Q: The target is a cupin domain-containing protein from Sphingobacteriales, possibly one domain of a longer chain, with this sequence: MISTRNFKQQGPSESREIKGVRTSVILSTECSGGNLTIIEEEVNVGAGSPPHICNGEDKVILVTNGNFMLFADGKKYEAAKGANIYIPHGTIHSIKNVGTQTGILLVTLTPGGQKSLLKPQSQTVKVFGKNTAAVQDVAKKYNVVFE
The binder is a nanobody, which starts out as: QVQLVESGGGPVEAGGSLRLSCAASGRTFIVGVMAWFRQAPGKEREFLSVLLIKSGRTSIADSVKGRFTMSRDPAKITVYLQMNGLKPEDTAVYYCAADVFSFEDLLGRPSFYDDWGQGTQVTVSS

Backbone model:
Amino acid sequence: MISTRNFKQQGPSESREIKGVRTSVILSTECSGGNLTIIEEEVNVGAGSPPHICNGEDKVILVTNGNFMLFADGKKYEAAKGANIYIPHGTIHSIKNVGTQTGILLVTLTPGGQKSLLKPQSQTVKVFGKNTAAVQDVAKKYNVVFE
Amino acid sequence: QVQLVESGGGPVEAGGSLRLSCAASGRTFIVGVMAWFRQAPGKEREFLSVLLIKSGRTSIADSVKGRFTMSRDPAKITVYLQMNGLKPEDTAVYYCAADVFSFEDLLGRPSFYDDWGQGTQVTVSS
Repeated sequence: MISTRNFKQQGPSESREIKGVRTSVILSTECSGGNLTIIEEEVNVGAGSPPHICNGEDKVILVTNGNFMLFADGKKYEAAKGANIYIPHGTIHSIKNVGTQTGILLVTLTPGGQKSLLKPQSQTVKVFGKNTAAVQDVAKKYNVVFE
Repeated sequence: QVQLVESGGGPVEAGGSLRLSCAASGRTFIVGVMAWFRQAPGKEREFLSVLLIKSGRTSIADSVKGRFTMSRDPAKITVYLQMNGLKPEDTAVYYCAADVFSFEDLLGRPSFYDDWGQGTQVTVSS
């Protein structure tokens, strides 16, 4: 009976555009009781994320439109519409729109906790969750700068 | 995909210089990094130099530092390898490589790069 598409309790609480990526919250952490966060990323051609680590949550990326190249833990994946990619916490990863049009990603984080993704910090790579010495060493090796 | 074409190889006397070029075509807007490697007969592919496309930053292998310099044409996706003070041990096939990603610790690994040219022969005579 409940539809998340058109229900007023579901919708972006906040959206931000940083370096050609517009991020919107589709399902907030609050609405899921802390279990999930779902965001949509509209990604301009050639844009994407720098290398980063989500150490407090796992990530599932669904390509809803476009063509992307994903780097995750030493492997590269070309992902087109319909591709589903699971990124365990602590995995360094980066994604880039390698298509010819704006691409769209639906990103699920579990457990929820995406508030640091929504902050207007555009110049550094983010580590979400505990930033251990081991995480810092990996991130530095991949040219990642922490906040 | 990105197509890479090397040029500028050939025979050269010891102590001489050569300038290699690598021109990229195709989906060049996605290229994040371009690199030079070489492979001498019976040896593994050796990293020489890399250039990060967005920043223009370069890095060069210690084995050729001071003799080889990498640069780019700012107007197009073309990179160069200037090789000075050439020695017979520099004889090899020189390869251009490119990739979408520019992860600094991986740039020295041939397996990191998805796109490769066919190579150009450099032969240094004594």
How does that starting design sit on the target?

A: It leans on two of its loops, CDR1 and CDR3. Both chains are numbered sequentially, so these are not standard antibody numbers. Everything said here about structure or binding is computed, not measured in a laboratory.

In CDR1, R27 forms a salt bridge with target E78 and hydrogen-bonds to the backbone of target V98. F29 rests on target V45, and I30 lies against V98 while its own backbone hydrogen-bonds to target K96. CDR3 does more. F101 sits among target M69, L70, F71, K76, S94 and I95, and V100 covers M69, K96 and V98. F103 meets P51, F71, S94 and Y142, L106 touches F71, and D105 lies against K141. D99 and D114 both form salt bridges with K76, and the backbone of F112 hydrogen-bonds to K76 too.

Q: Take S102->D in CDR3 first. In which direction is it predicted to shift affinity for the target?

A: S102 has no steady contact with the target, so the mutation swaps a small polar residue for a charged one beside the interface. The prediction is upward: affinity likely rises. D102 makes no steady contact either, though the whole pose shifts a little. The contacts don't explain the gain. S102->D joins the parent.

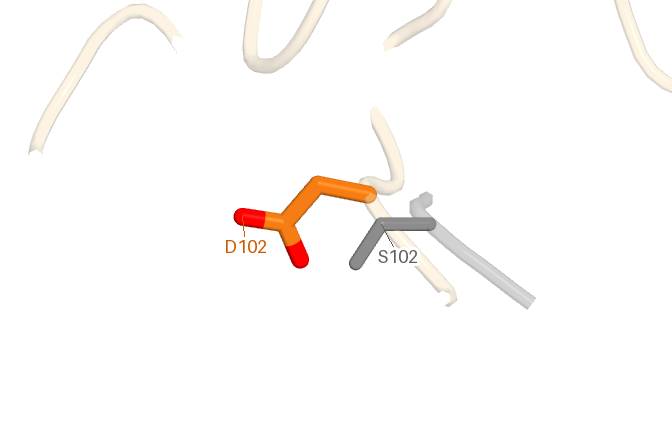
S102->D in close-up, with the old side chain gray and the new one orange; target residues are blue in these views, but none lies close enough to be drawn here. Each close-up shows one of several predicted models, with close polar atoms joined by dashes; the text counts only contacts that most of the models share.

Q: Next, a triple CDR3 mutation on that parent: F103->D/D105->Q/L106->V. For this variant, which way is binding predicted to change?

A: In the parent, F103 packs against target P51, F71 and S94, while D105 and L106 no longer hold steady contacts. The predicted change is sharply downward: binding deteriorates. The model can't place the variant with confidence, so there are no new contacts to read. A charged aspartate probably suits the greasy P51 and F71 poorly, but three mutations arrive together and none can be singled out. The parent stays as it was.

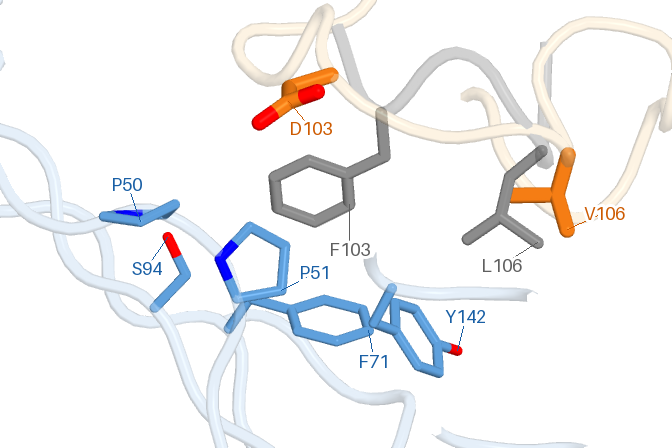
F103->D and L106->V, laid onto the earlier design's pose, with target P50, P51, F71, S94 and Y142.

Q: V100 packs on target M69 and K96, and its backbone hydrogen-bonds to K96. Is V100->I predicted to favour binding or disfavour it?

A: It disfavours it, strongly, according to the prediction. The variant has no reliable pose, so its contacts are unknown. Isoleucine is only slightly larger than valine and just as greasy, so simple chemistry doesn't account for so large a loss. The parent keeps V100.

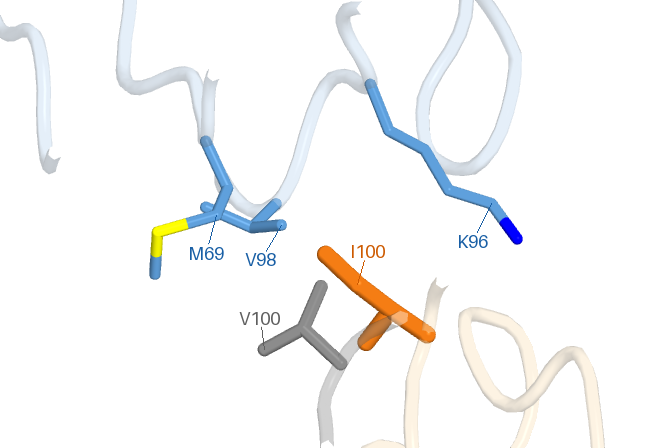
V100->I, with target M69, K96 and V98.

Q: And V100->E, at the same spot? Does the binder bind the target better with it, as far as the predictions go?

A: The residue being replaced is the same valine, held against M69 and K96. No, the variant is predicted to be far worse. Again the complex can't be modelled with confidence. Glutamate could in principle attract the positive K96, but a likely cost is putting a charge where valine had packed against greasy M69. The parent is unchanged.

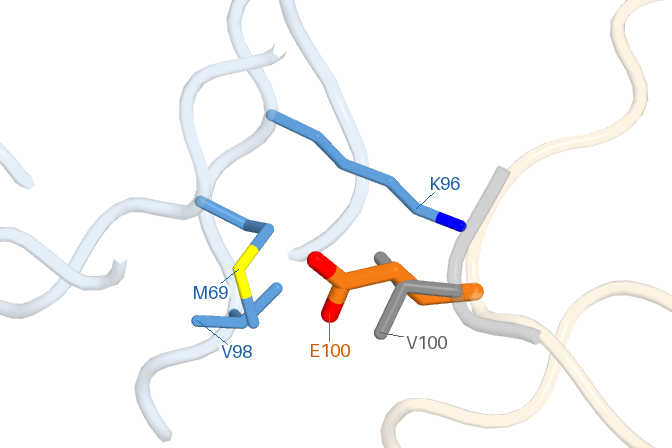
V100->E, laid onto the earlier design's pose, with target M69, K96 and V98.

Q: Good or bad for predicted binding: D105->S?

A: D105 has no steady contact in the parent, although it lay against K141 in the starting design. The mutation is predicted to be bad, by a plain margin rather than a huge one. No trustworthy pose comes out, so it's unclear what S105 does. Losing a negative charge near the target's K140 and K141 may matter, but no contact in the parent proves it. D105 stays.

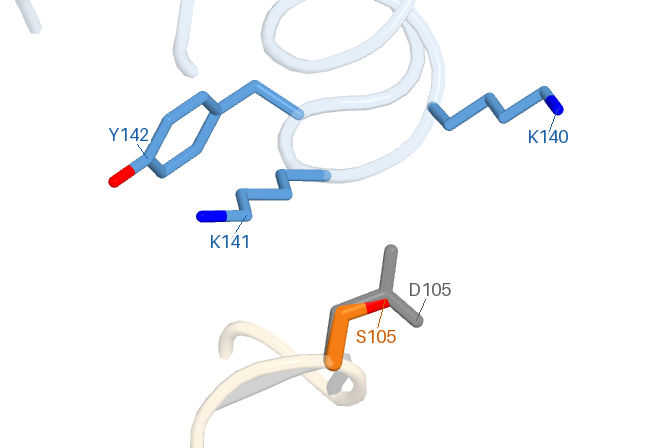
D105->S, laid onto the earlier design's pose, with target K140, K141 and Y142.

Q: Now G32->D/V100->I/D105->S, which adds a CDR1 mutation to two CDR3 ones. Would you kindly let me know whether this variant is predicted to be an improvement on the parent?

A: G32 only grazes target K96, V100 packs on M69 and K96, and D105 holds nothing steadily. No, the variant is predicted to be roughly equal to the parent. This time there is a pose to read, slightly shifted. D32 forms a salt bridge with K96, as opposite charges can. I100 keeps all of V100's contacts. S105 hydrogen-bonds to the backbone of target Y142 and packs on N143.

Elsewhere, R27 trades its salt bridge with E78 for a hydrogen bond to the backbone of G99, and F103 lets go of S94. The gains and losses seem to cancel, but the three mutations can't be separated here. The parent carries on unchanged.

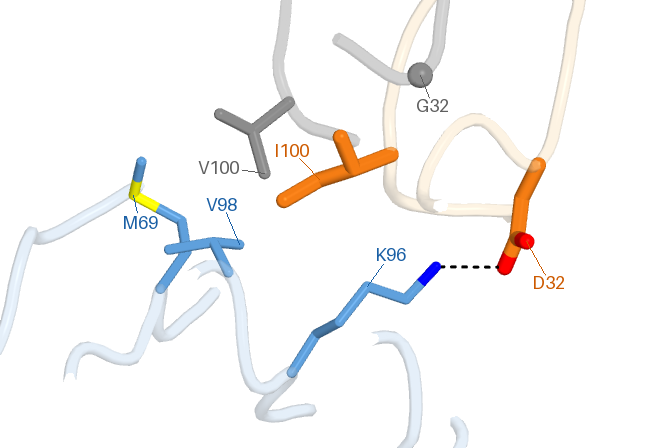
V100->I and G32->D, with target M69, K96 and V98.

Q: Another CDR3 triple: V100->Y/F101->L/D105->G. In which direction does it shift predicted affinity?

A: V100 has its M69 and K96 contacts, F101 fills the site formed by M69, L70, F71, K76 and S94, and D105 touches nothing steadily. The shift is downward, and large. The prediction offers no dependable pose. Leucine gives up the aromatic ring at the most heavily engaged position, which may well hurt, but the blame can't be divided among the three. The parent remains.

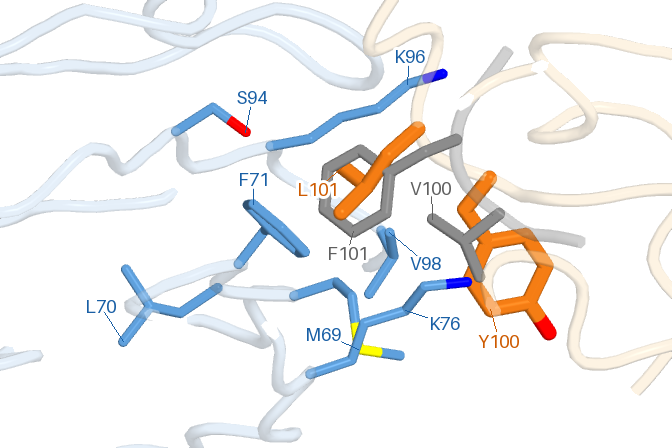
F101->L and V100->Y, with target M69, L70, F71, K76, S94, K96 and V98.

Q: Back to CDR1, where I30 packs on target V98. For the I30->E variant, what direction of change in binding is predicted?

A: Downward, and by a lot: binding is expected to deteriorate. The model loses confidence in how the two proteins fit together. The likely reason is that a charged side chain is a poor partner for greasy V98. I30 is retained.

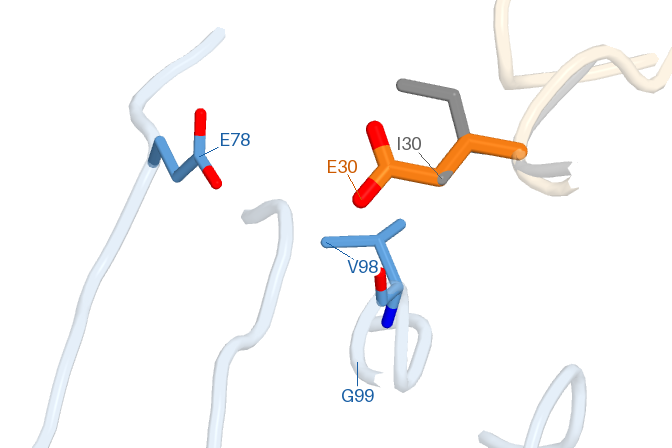
I30->E, laid onto the earlier design's pose, with target E78, V98 and G99.

Q: Does R27->H/D99->E/F101->V favour predicted binding or disfavour it?

A: All three old residues are busy. R27 has its salt bridge with E78 and a hydrogen bond to the backbone of V98, D99 has a salt bridge with K76, and F101 packs on M69, L70, F71, K76 and S94. The trio is predicted to disfavour binding heavily. With no confident placement, it isn't known which contacts fail. D99->E at least keeps the negative charge, while F101->V removes a large ring, but nothing here isolates either effect. The parent is kept.

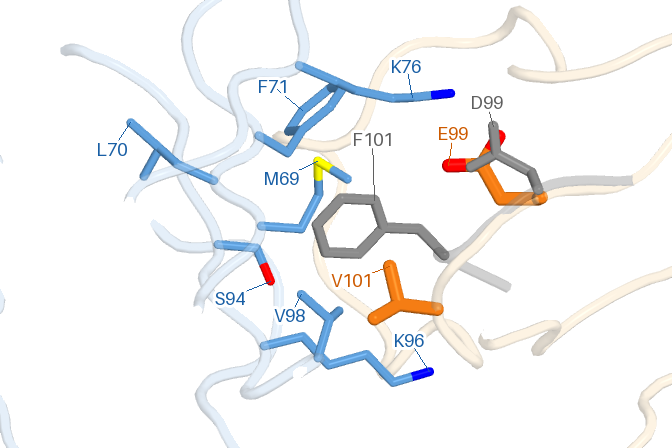
F101->V and D99->E, laid onto the earlier design's pose, with target M69, L70, F71, K76, S94, K96 and V98.

Q: F103->Y merely adds a hydroxyl to the ring. Is the binder predicted to bind the target better with it?

A: F103 packs on P51, F71 and S94. No, it is predicted to be far worse, and no reliable pose emerges. The added polar group may sit badly against P51 and F71, though that is only an inference. F103 stays in the parent.

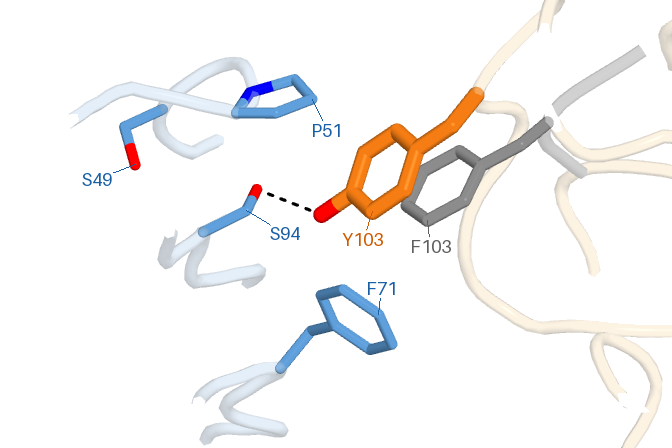
F103->Y, with target S49, P51, F71 and S94.

Q: The same change two positions earlier, then. Good or bad for predicted binding: F101->Y?

A: F101 is surrounded by M69, L70, F71, K76 and S94. The mutation is predicted to be bad, though less drastically than F103->Y. The variant's contacts can't be read with confidence. Tyrosine keeps the ring, so the likely problem is a polar hydroxyl in mostly greasy surroundings. The parent holds on to F101.

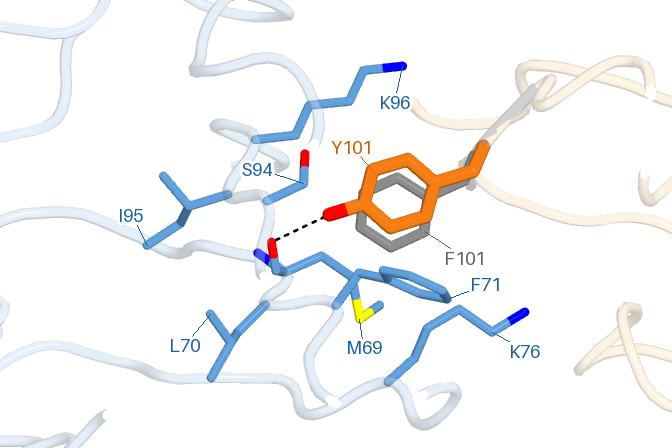
F101->Y, with target M69, L70, F71, K76, S94, I95 and K96.

Q: G32->D/V100->I again, this time with F103->V and with D105 left alone. Would you let me know whether this is predicted to improve on the parent?

A: The old residues are G32, grazing K96; V100, on M69 and K96; and F103, on P51, F71 and S94. Yes, a large improvement is predicted. D32 forms the salt bridge with K96, I100 repeats V100's contacts, and V103 still packs on P51 and F71 without reaching S94. The pose shifts: R27 gives up E78 but hydrogen-bonds to the backbone of G99, and F29 now packs on V45 and G46.

The new salt bridge is a plausible contributor, but the mutations come as a set. V100->I alone looked harmful, and F103->V hasn't been tried alone. All three join S102->D in the parent.

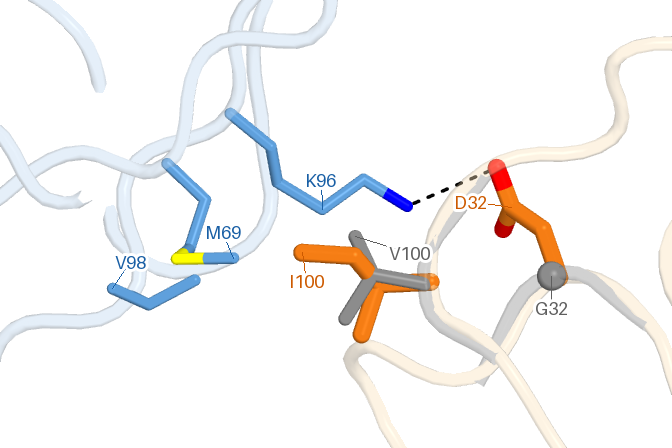
V100->I and G32->D, with the old binder laid onto the new pose, and target M69, K96 and V98.

Q: With that new parent, D105->S can be asked again. In which direction does predicted affinity move?

A: D105 still has no steady contact with the target. Affinity is predicted to move downward, this time by a large margin. S105 makes no steady contact either, and the binder settles into a different pose. The contacts don't say why; the lost negative charge is the obvious chemical difference. D105 remains.

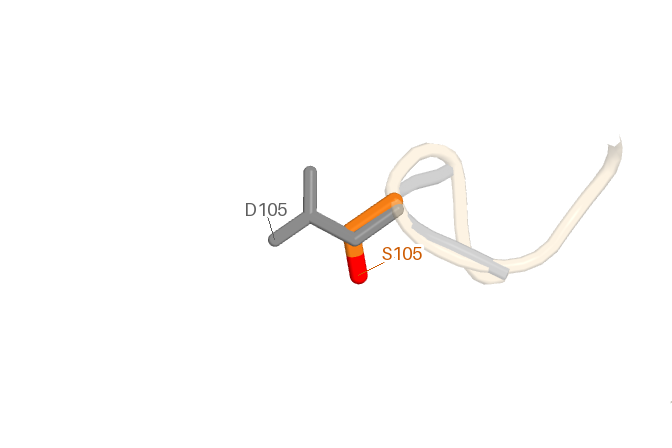
D105->S, with the old binder laid onto the new pose; no target residue is close enough to be drawn.

Q: For I30->L, a swap between two greasy residues of the same size, what change in binding is predicted?

A: In this parent I30 contributes a hydrogen bond from its backbone to K96. The predicted change is upward: binding improves. L30 keeps that backbone bond, and its side chain now packs on K96 and V98 as the pose shifts slightly. The extra greasy contact probably helps. I30->L enters the parent.

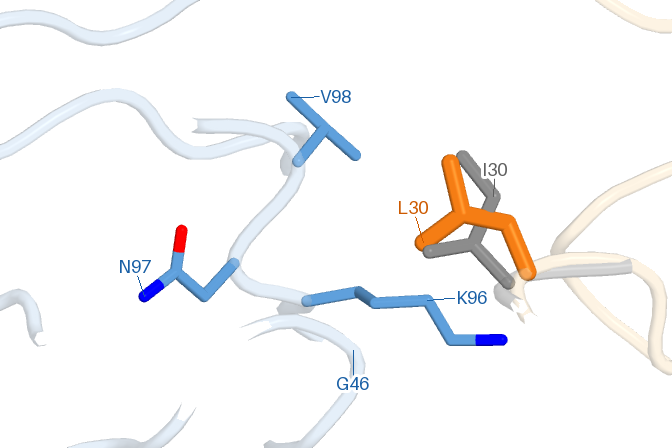
I30->L, with target G46, K96, N97 and V98.

Q: L106 packs on target F71. Does L106->F favour predicted binding or disfavour it?

A: It is predicted to favour it. F106 keeps F71 and adds G74 and V138, so the larger aromatic side chain likely covers more of this greasy patch. L106->F is carried forward.

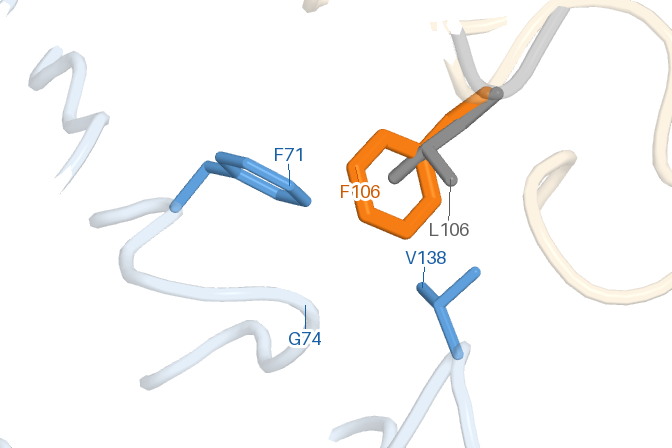
L106->F, with the old binder laid onto the new pose, and target F71, G74 and V138.

Q: What about F106->T at that position? Does the binder bind better with it, in prediction?

A: F106 is the residue touching F71, G74 and V138. No, worse is the prediction. T106 only grazes F71, most likely because threonine is small and partly polar. The shifted pose brings F101 onto K96, but the backbone of S111 loses its hydrogen bond to Q136 and F112 loses V138. The parent keeps F106.

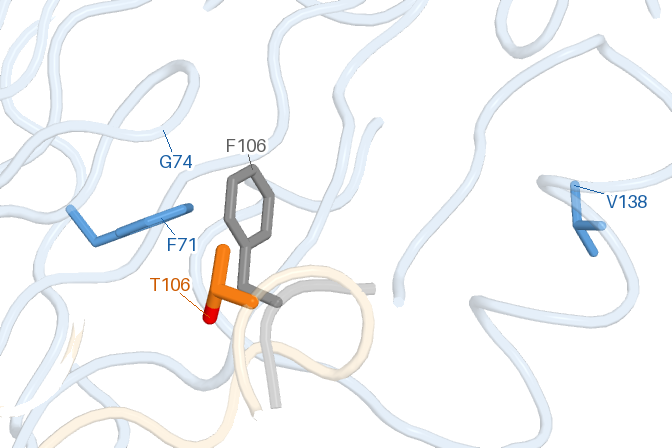
F106->T, with target F71, G74 and V138.

Q: Good or bad for predicted binding: F101->M?

A: F101 now packs on M69, L70, F71, K76, S94 and I95. The mutation is predicted to be very bad. M101 still reaches M69, L70, F71 and I95 but loses K76 and S94. In CDR1, F29 also drops G46 and L30 drops K96. Methionine is greasy but has no ring, so the aromatic side chain itself seems to matter. F101 stays put.

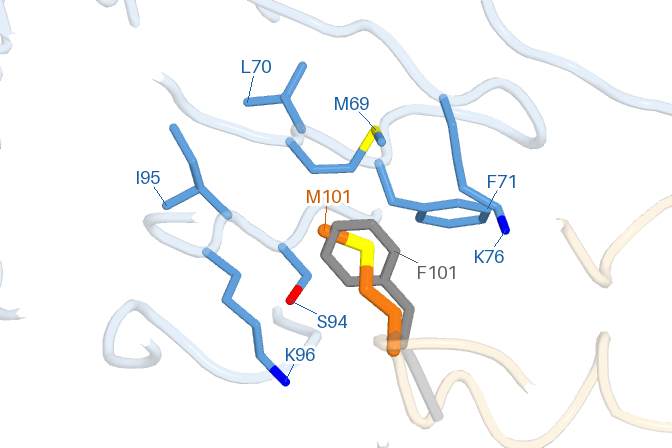
F101->M, with target M69, L70, F71, K76, S94, I95 and K96.

Q: And Y113->D, near the end of CDR3? Would you tell me whether it is predicted to improve on the parent?

A: Y113 only just reaches target Q136. No, it is predicted to be a large step backward, with no dependable pose. So slight a contact doesn't explain so large a loss. Replacing a big aromatic residue with a small charged one could disturb the loop itself, but that is a guess. Y113 is kept.

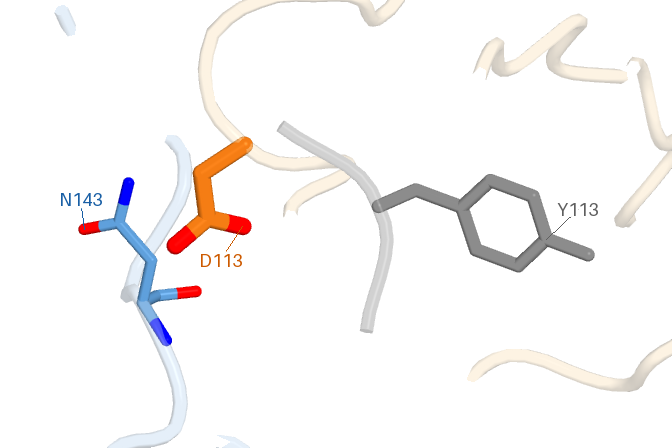
Y113->D, laid onto the earlier design's pose, with target N143.

Q: Which design comes out best overall, then?

A: The parent as it now stands, with I30->L, G32->D, V100->I, S102->D, F103->V and L106->F. It is predicted to bind far better than the starting design, and its modelled interface is confident. Its sequence is: QVQLVESGGGPVEAGGSLRLSCAASGRTFLVDVMAWFRQAPGKEREFLSVLLIKSGRTSIADSVKGRFTMSRDPAKITVYLQMNGLKPEDTAVYYCAADIFDVEDFLGRPSFYDDWGQGTQVTVSS

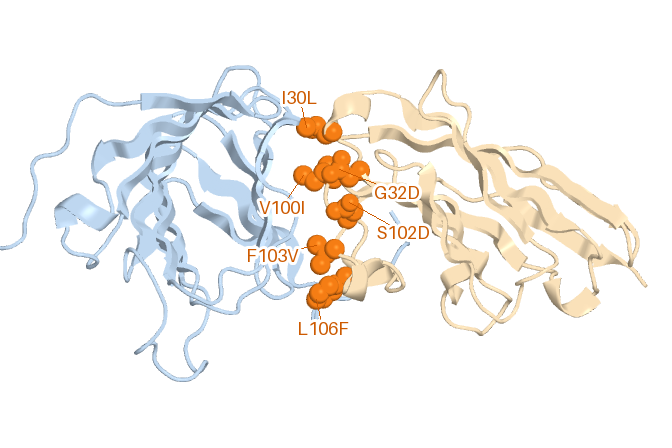
The whole final complex, with the target pale blue, the binder pale orange, and the side chains that differ from the start shown as orange spheres.

Q: What does this target want from a binder?

A: The predictions favor a greasy CDR3 core framed by charges. Position 101 matters most clearly: it wants phenylalanine, since tyrosine and methionine each fare worse alone, and leucine and valine fail in combinations. Position 106, facing F71, G74 and V138, favors a large aromatic over leucine or threonine. Position 103 faces P51 and F71, where valine works as part of a set and tyrosine does badly.

Position 100 should be greasy, not glutamate. Isoleucine is acceptable in the final set, but not by itself in the earlier parent. In CDR1, position 30 favors leucine over isoleucine and rejects glutamate.

Negative charges belong where the target offers lysines. D99 and D114 pair with K76, and D32 pairs with K96, though D32's own share of the gain is never isolated. D102 helps and D105 is worth keeping, for reasons the contacts don't show. Y113 is also best left alone. What to avoid is a charge against the greasy patches around M69, F71 and V98, an added hydroxyl on F101 or F103, and the assumption that a residue without contacts is free to change.